# Nanobody substitutions against UPF0102 protein CO145_01405

The nanobody covered a surface of the bacterial UPF0102 protein CO145_01405 made up of a helix with charged and nonpolar side chains, the loop after it, a short strand and the C-terminal tail. All structures were computed, and every verdict on binding came from a prediction about the interface rather than a measurement.

Target sequence: MDTKKVGNFGERIAEKYLKDKGYQILDKNYSFRIPGNPQKGEIDIVAKKSDIISFIEVKTLLEGGSPSLISPEEKVNFGKQRKLVRTAESWLMTKRIPLNSKWQIDVISVRMTQGKAKISHFENAIPY

Starting nanobody: EVQLVESGGGLVQPGGSLTLSCAASGFTFSLFDMAWYRQAPGKKRELVAGVAIAGVTRYMDSVKGRFTISRDNAKNSVYLQMNSLRAEDTAVYYCAAHNTRSPGPVISYWGQGTLVTVSS

The predicted pose of the binder on its target:
Amino acid sequence: MDTKKVGNFGERIAEKYLKDKGYQILDKNYSFRIPGNPQKGEIDIVAKKSDIISFIEVKTLLEGGSPSLISPEEKVNFGKQRKLVRTAESWLMTKRIPLNSKWQIDVISVRMTQGKAKISHFENAIPY
Amino acid sequence: EVQLVESGGGLVQPGGSLTLSCAASGFTFSLFDMAWYRQAPGKKRELVAGVAIAGVTRYMDSVKGRFTISRDNAKNSVYLQMNSLRAEDTAVYYCAAHNTRSPGPVISYWGQGTLVTVSS
């Protein structure tokens, strides 16, 4: 299974969902190279609605995958949470967004079943 | 009662250095982005430097390489090391705290300011 192709497809579905819900897409596939760290931070979609900037992590689940549902909480440990927060902060600082601007980190789950997509949007799913 | 108390301002010669300190109390410091702003007479207040809760920093262009912001969550304090000072750095410097991720409106707190004068 080509996970890159699956991820790209899920991100396009998430983008359409966000636009249909009235979000403005501000950026896609943003990455941040942390000095001295071999891994870079990545944000799939940056979007805005009602003066709130949402940093979106997209997770795509294929039809016939594991019967155990992978909850957003089980998939995101402390280290991954901090990387997402730091990458979001990098985007805000690089784009010179005012420091008093409202923002959050969301997870969008895209489940593919028989050519149909079921979307779950978990707003503000990554706490401090 | 929320307090942000600045200290370390004063009169200094061009090329000199100062360290500003801001001691915070009355809120959960580690949940706030911290910043220094400045305002010179007749000018709008401007962001000088910021440090976010995950440690990402930002500096205005004219102070990059000369100023360093840091925070110490154990001491509930934020600092601004100012080196190679110039007359244009003369201003009242304000410590500020912003919480942009809590439920509801953005929460912001401000100190009363400390004067920095750079004069030959």

Residues are numbered sequentially along each chain, not by an antibody scheme. Every substitution was made in the binder, starting from the working design, meaning the best one so far.

## 1. A52→G/R101→F

Binder A52, in CDR2, rested against target E89. R101, in CDR3, lay against target W103 and Y128 and hydrogen-bonded to Y128 and the I126 backbone. The bottom line was much poorer predicted binding. No reliable pose emerged, so the loss could not be traced to either substitution.

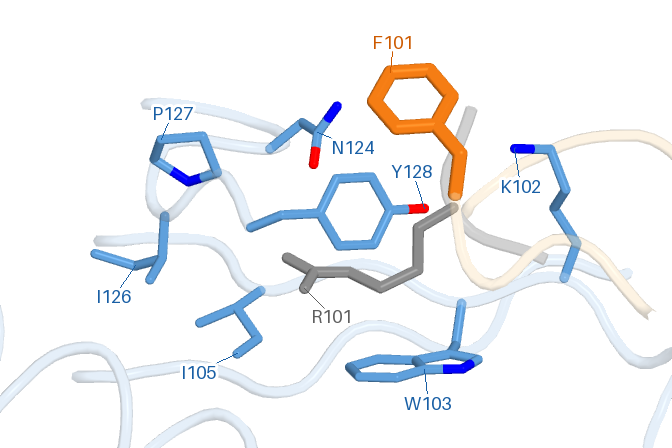
R101→F is overlaid on the earlier pose near target W103, I126 and Y128, with the old side chain gray, the new one orange and target residues blue. In every panel, a dashed line is a polar contact in that particular model; a bond that most other predictions lack is treated as absent in the text.

## 2. R101→F/S102→G

The same substitution at 101 was paired with one at binder S102, whose backbone hydrogen-bonded to target K102 and Y128. This binder was likely far looser than the working design. It could not be placed with confidence, leaving no contacts to explain why.

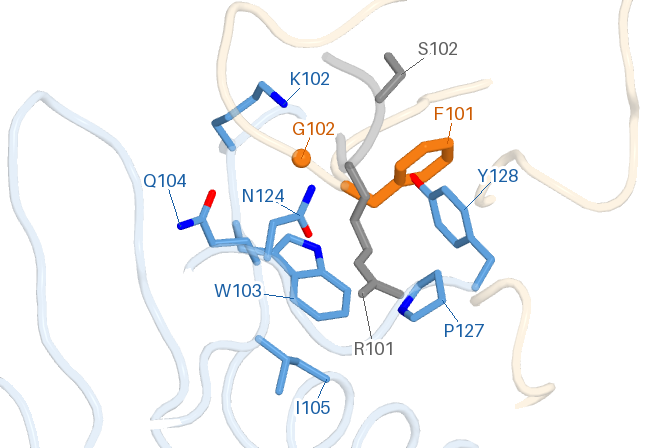
R101→F/S102→G is overlaid on the earlier pose beside target K102, W103 and Y128.

## 3. D33→N/S102→T

Binder D33, in CDR1, sat near the like charge of target E89, while S102 held target K102 and Y128 through its backbone. In short, much worse binding was predicted, with no dependable pose. Removing the repulsion should have helped, so either asparagine suited 33 poorly or the branched threonine may have strained CDR3.

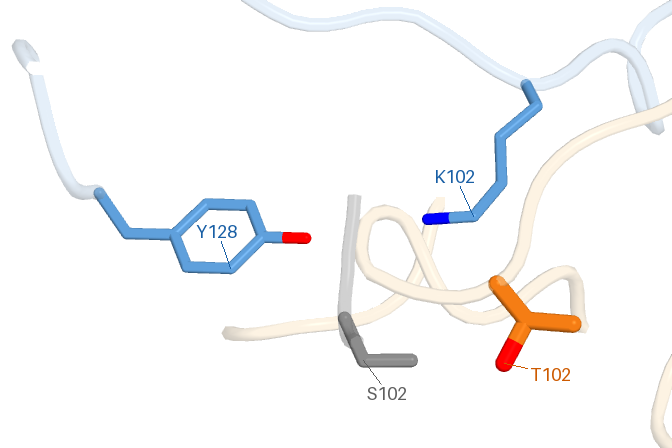
S102→T is overlaid on the earlier pose with target K102 and Y128.

## 4. R58→Y/G104→Y

Binder R58, in CDR2, lay along target M93 and R96 and hydrogen-bonded to the I97 backbone. The backbone of binder G104 bonded to target K102. According to the structural model, the pair sharply decreased binding. The placement was uncertain, but tyrosine may have lost arginine's hydrogen bond or crowded the space around 104.

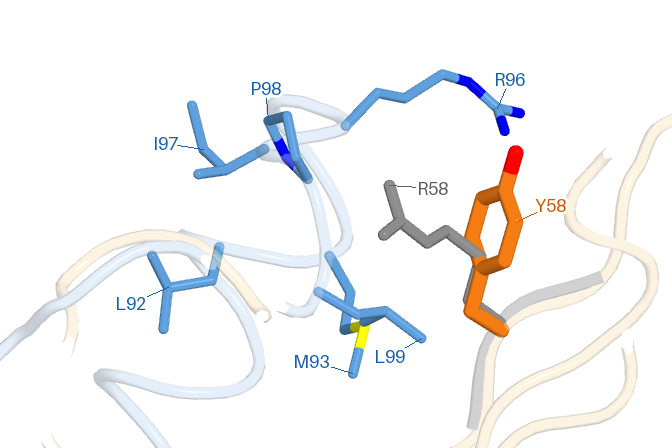
R58→Y is overlaid on the earlier pose near target M93, R96 and I97.

## 5. G55→P/R58→K

Binder G55 only grazed target E89, whereas R58 engaged target M93, R96 and I97. These substitutions were predicted to leave the binder much less sticky, and no convincing complex formed. Proline may have distorted the CDR2 turn, or lysine may have kept arginine's charge without reproducing its reach and flat bonding group.

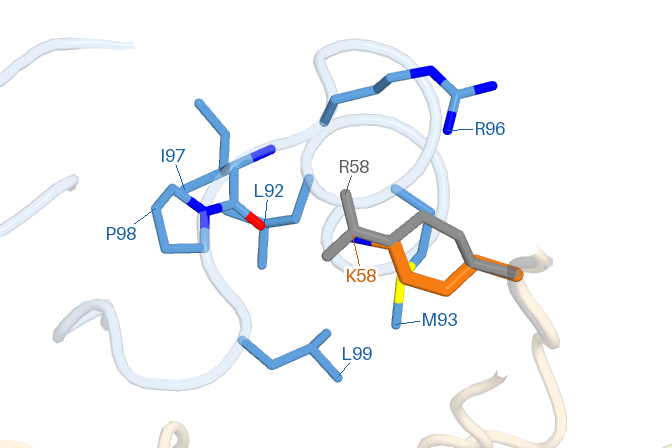
R58→K is overlaid on the earlier pose beside target M93, R96 and I97.

## 6. L31→R/R101→F

Binder L31, in CDR1, and R101 both leaned on target Y128, with R101 also reaching target W103 and I126. Once the pair was introduced, the modelled interaction weakened greatly. Without a trustworthy pose, the cause remained open.

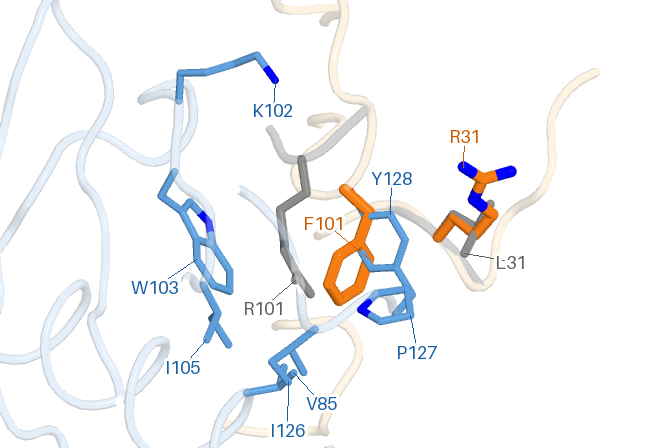
L31→R/R101→F is overlaid on the earlier pose near target V85, W103 and Y128.

## 7. G55→W/N99→Y

Binder G55 and N99 made only glancing contact with target E89 and Y128, respectively. The verdict was poorer predicted binding. Neither new ring found a steady partner. Some contacts formed elsewhere, but binder I53 and R101 lost backbone hydrogen bonds to target E89 and Y128, suggesting that the added bulk shifted the loops.

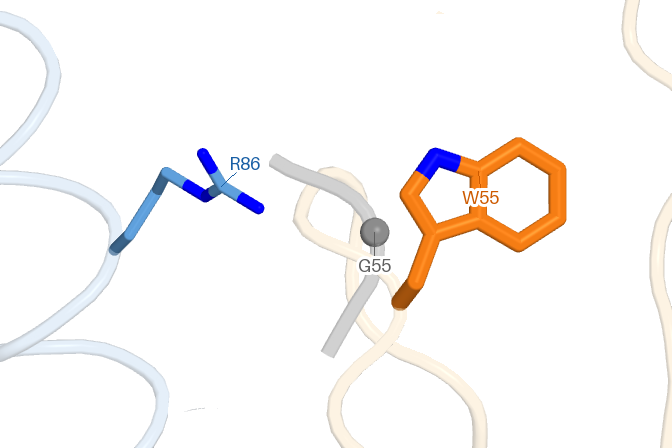
G55→W is shown with target R86.

## 8. R58→E/Y59→Q

Binder R58 contacted target M93, R96 and I97, and Y59 brushed target R96. The variant was predicted to be far looser than the working design, still the starting sequence. No pose was reliable. Glutamate might have complemented target R96, but it could not donate arginine's hydrogen bond, which possibly mattered more.

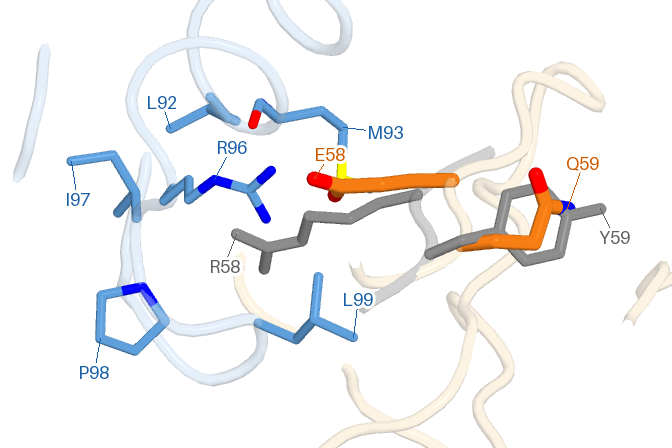
R58→E/Y59→Q is overlaid on the earlier pose near target M93, R96 and I97.

## 9. L31→R/D33→T/R101→F

Binder L31 touched target Y128, D33 lay near target E89, and R101 met target W103, I126 and Y128. The short version was much better predicted binding, and this became the working design.

Binder F101 nestled among target V85, W103, Q104, I105 and Y128. R31 hydrogen-bonded to the target's Y128 backbone, T33 skimmed target L99, and I53 gained contact with target V85. Only D33→T separated this from variant 6, so it was decisive in this background, probably by relieving repulsion from target E89 with a small neutral side chain. Variant 3 had shown that losing the charge did not guarantee a gain.

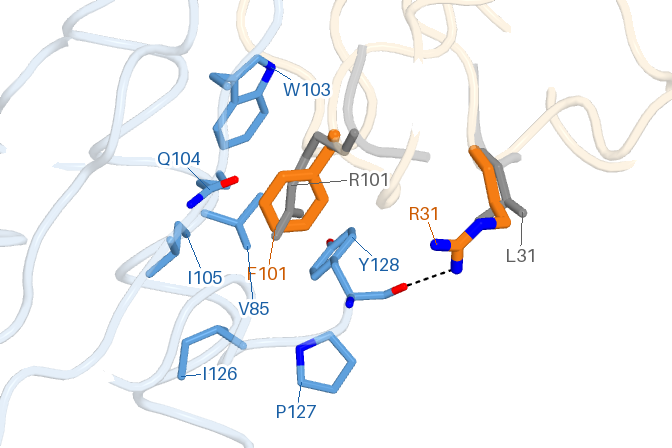
L31→R and R101→F are shown with target V85, W103, Q104, I105 and Y128.

## 10. A52→G/F101→R

Binder A52 rested on target E89, and F101 filled the largely nonpolar patch around target W103. According to the model, binding was about unchanged, and the working design stayed. Binder G52 only grazed the helix, while R101 lay against target W103 and Y128 and bonded to the I126 backbone. That bond may have offset the lost ring contacts.

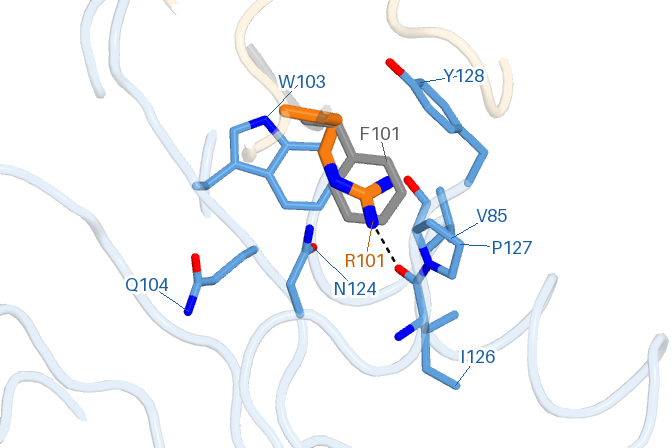
F101→R is shown with target V85, W103, I126 and Y128.

## 11. T57→Y/T100→L

Binder T57 scarcely reached target M93. T100 sat against target N100 and S101 and hydrogen-bonded to W103 through both backbone and side chain. The pair rendered the modelled binder far less sticky, with no credible pose. Leucine's bulk and lack of a hydroxyl were plausible causes, though the tyrosine could have contributed.

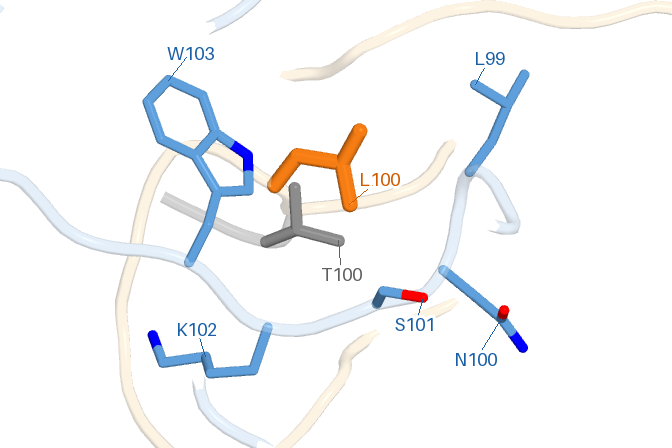
T100→L is overlaid on the earlier pose beside target N100, S101 and W103.

## 12. T57→V/F101→S/G104→S

Binder T57 brushed target M93, F101 occupied the patch around target W103, and G104 bonded to target K102. With these substitutions in place, the computed interaction weakened greatly. Binder V57 and S104 kept the old contacts, but S101 only skimmed the target. Losing a large side chain there was the likeliest cause, despite new bonds from binder S102 to target Q104 and N124.

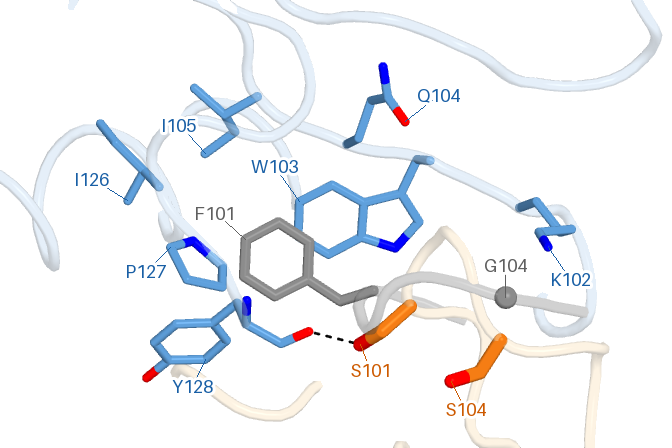
F101→S and G104→S are shown with target K102, W103, Q104 and Y128.

## 13. N99→R/S102→G

Binder N99 had no stable partner, and the S102 backbone bonded to target K102. The upshot was improved predicted binding, and both substitutions joined the working design.

Binder G102 kept that bond and added a backbone-to-backbone bond with target W103. Binder P103 and T33 settled against target N124 and L99, respectively, while R31 lost its bond to target Y128. Glycine's flexibility may have let CDR3 fit the strand more closely. R99 made no steady contact, but an indirect contribution could not be excluded.

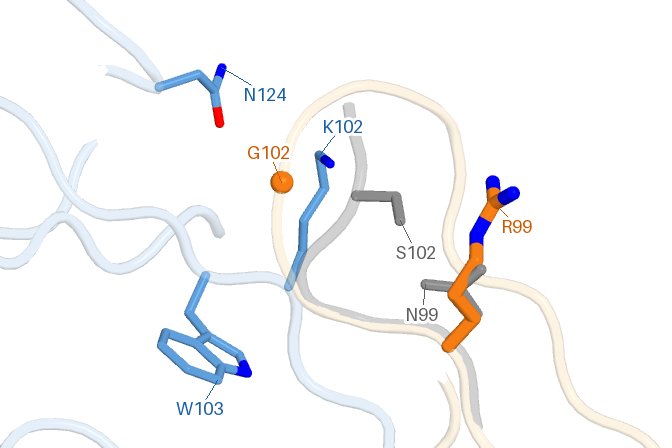
N99→R/S102→G is shown with target K102, W103 and N124.

## 14. Y59→F/F101→Y/P103→A

Binder Y59 grazed target R96, F101 contacted the patch spanning target V85 and Y128, and P103 rested on target N124. The variant was likely on par with the working design and was not kept. Binder Y101 traded contact with target V85 for a bond to the I126 backbone, A103 bonded to target N124 through its backbone, and F59 had no steady partner. New hydrogen bonds apparently balanced lost packing.

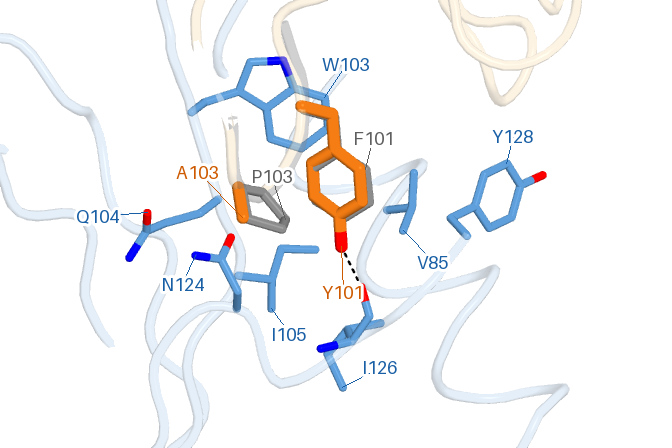
F101→Y and P103→A are shown with target V85, W103, N124 and I126.

## 15. A52→T/P103→A

Binder A52 lay against target E89, and P103 against target N124. In brief, worse binding was expected. Binder T52 hydrogen-bonded to target E89 and reached M93, A103 bonded to target N124, and T33 lost its packing against target L99. These contacts did not clearly explain the decline. Since variant 14 had tolerated P103→A, crowding at 52 seemed the likelier cause.

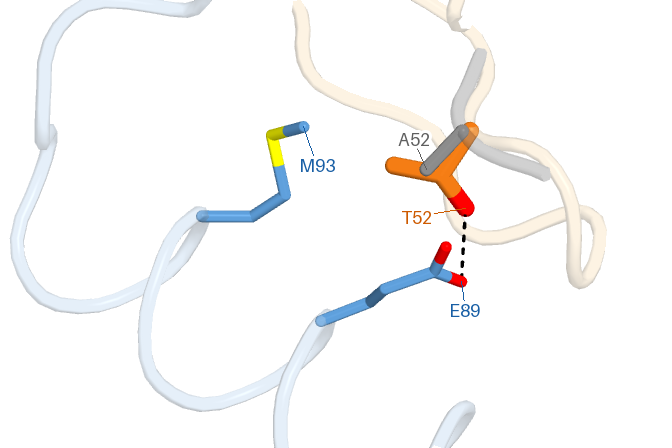
A52→T is shown with target E89 and M93.

## 16. A52→G/T100→S

Binder A52 touched target E89, while T100 engaged target N100, S101 and W103. The structural model indicated essentially unaffected binding, so the working design stood. Binder G52 made only light contact. S100 retained the backbone pairing with target W103 and bonded to the target's L99 backbone, suggesting that another small hydroxyl residue could serve here.

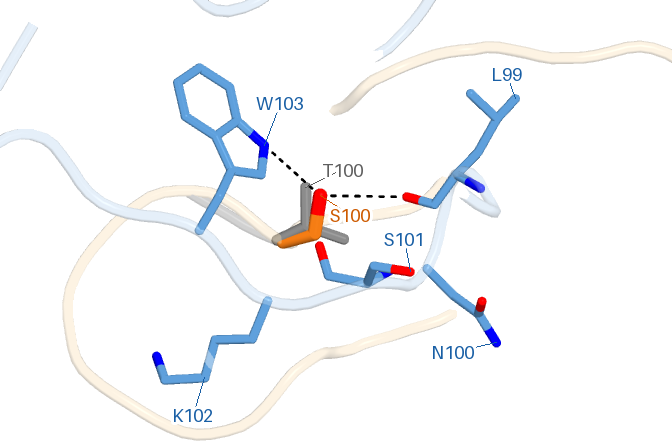
T100→S is shown with target L99, N100, S101 and W103.

## The final design and the target's preferences

Variant 13 was the best overall, carrying L31→R/D33→T/N99→R/R101→F/S102→G. It was predicted to bind far better than the start, with a confidently modelled interface.

Final nanobody: EVQLVESGGGLVQPGGSLTLSCAASGFTFSRFTMAWYRQAPGKKRELVAGVAIAGVTRYMDSVKGRFTISRDNAKNSVYLQMNSLRAEDTAVYYCAAHRTFGPGPVISYWGQGTLVTVSS

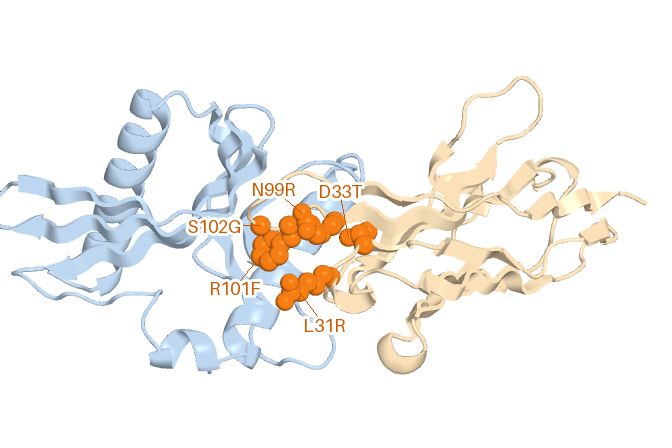
The whole final complex shows the target in pale blue, the binder in pale orange and side chains that differ from the start as orange spheres.

The predictions favored a CDR3 that paired its backbone with target K102 and W103. That meant threonine or serine at binder 100, a large side chain at 101 (phenylalanine, tyrosine or arginine) against target W103 and Y128, and glycine at 102, though its gain came only together with R99. In CDR1, neutral threonine at 33 had the clearest support of any substitution.

In the preferred model, binder I53, A54 and V56 covered the target helix, with alanine or glycine acceptable at 52. Binder R58 held target M93, R96 and I97, D61 formed a salt bridge with target R96, and T33, L47 and H98 surrounded target L99.

The predictions argued against an acid at binder 33, a small residue at 101, replacing R58, larger residues at 52 or 100, and proline or tryptophan at 55. Apart from the first, these cautions rested on combined substitutions and remained inferences.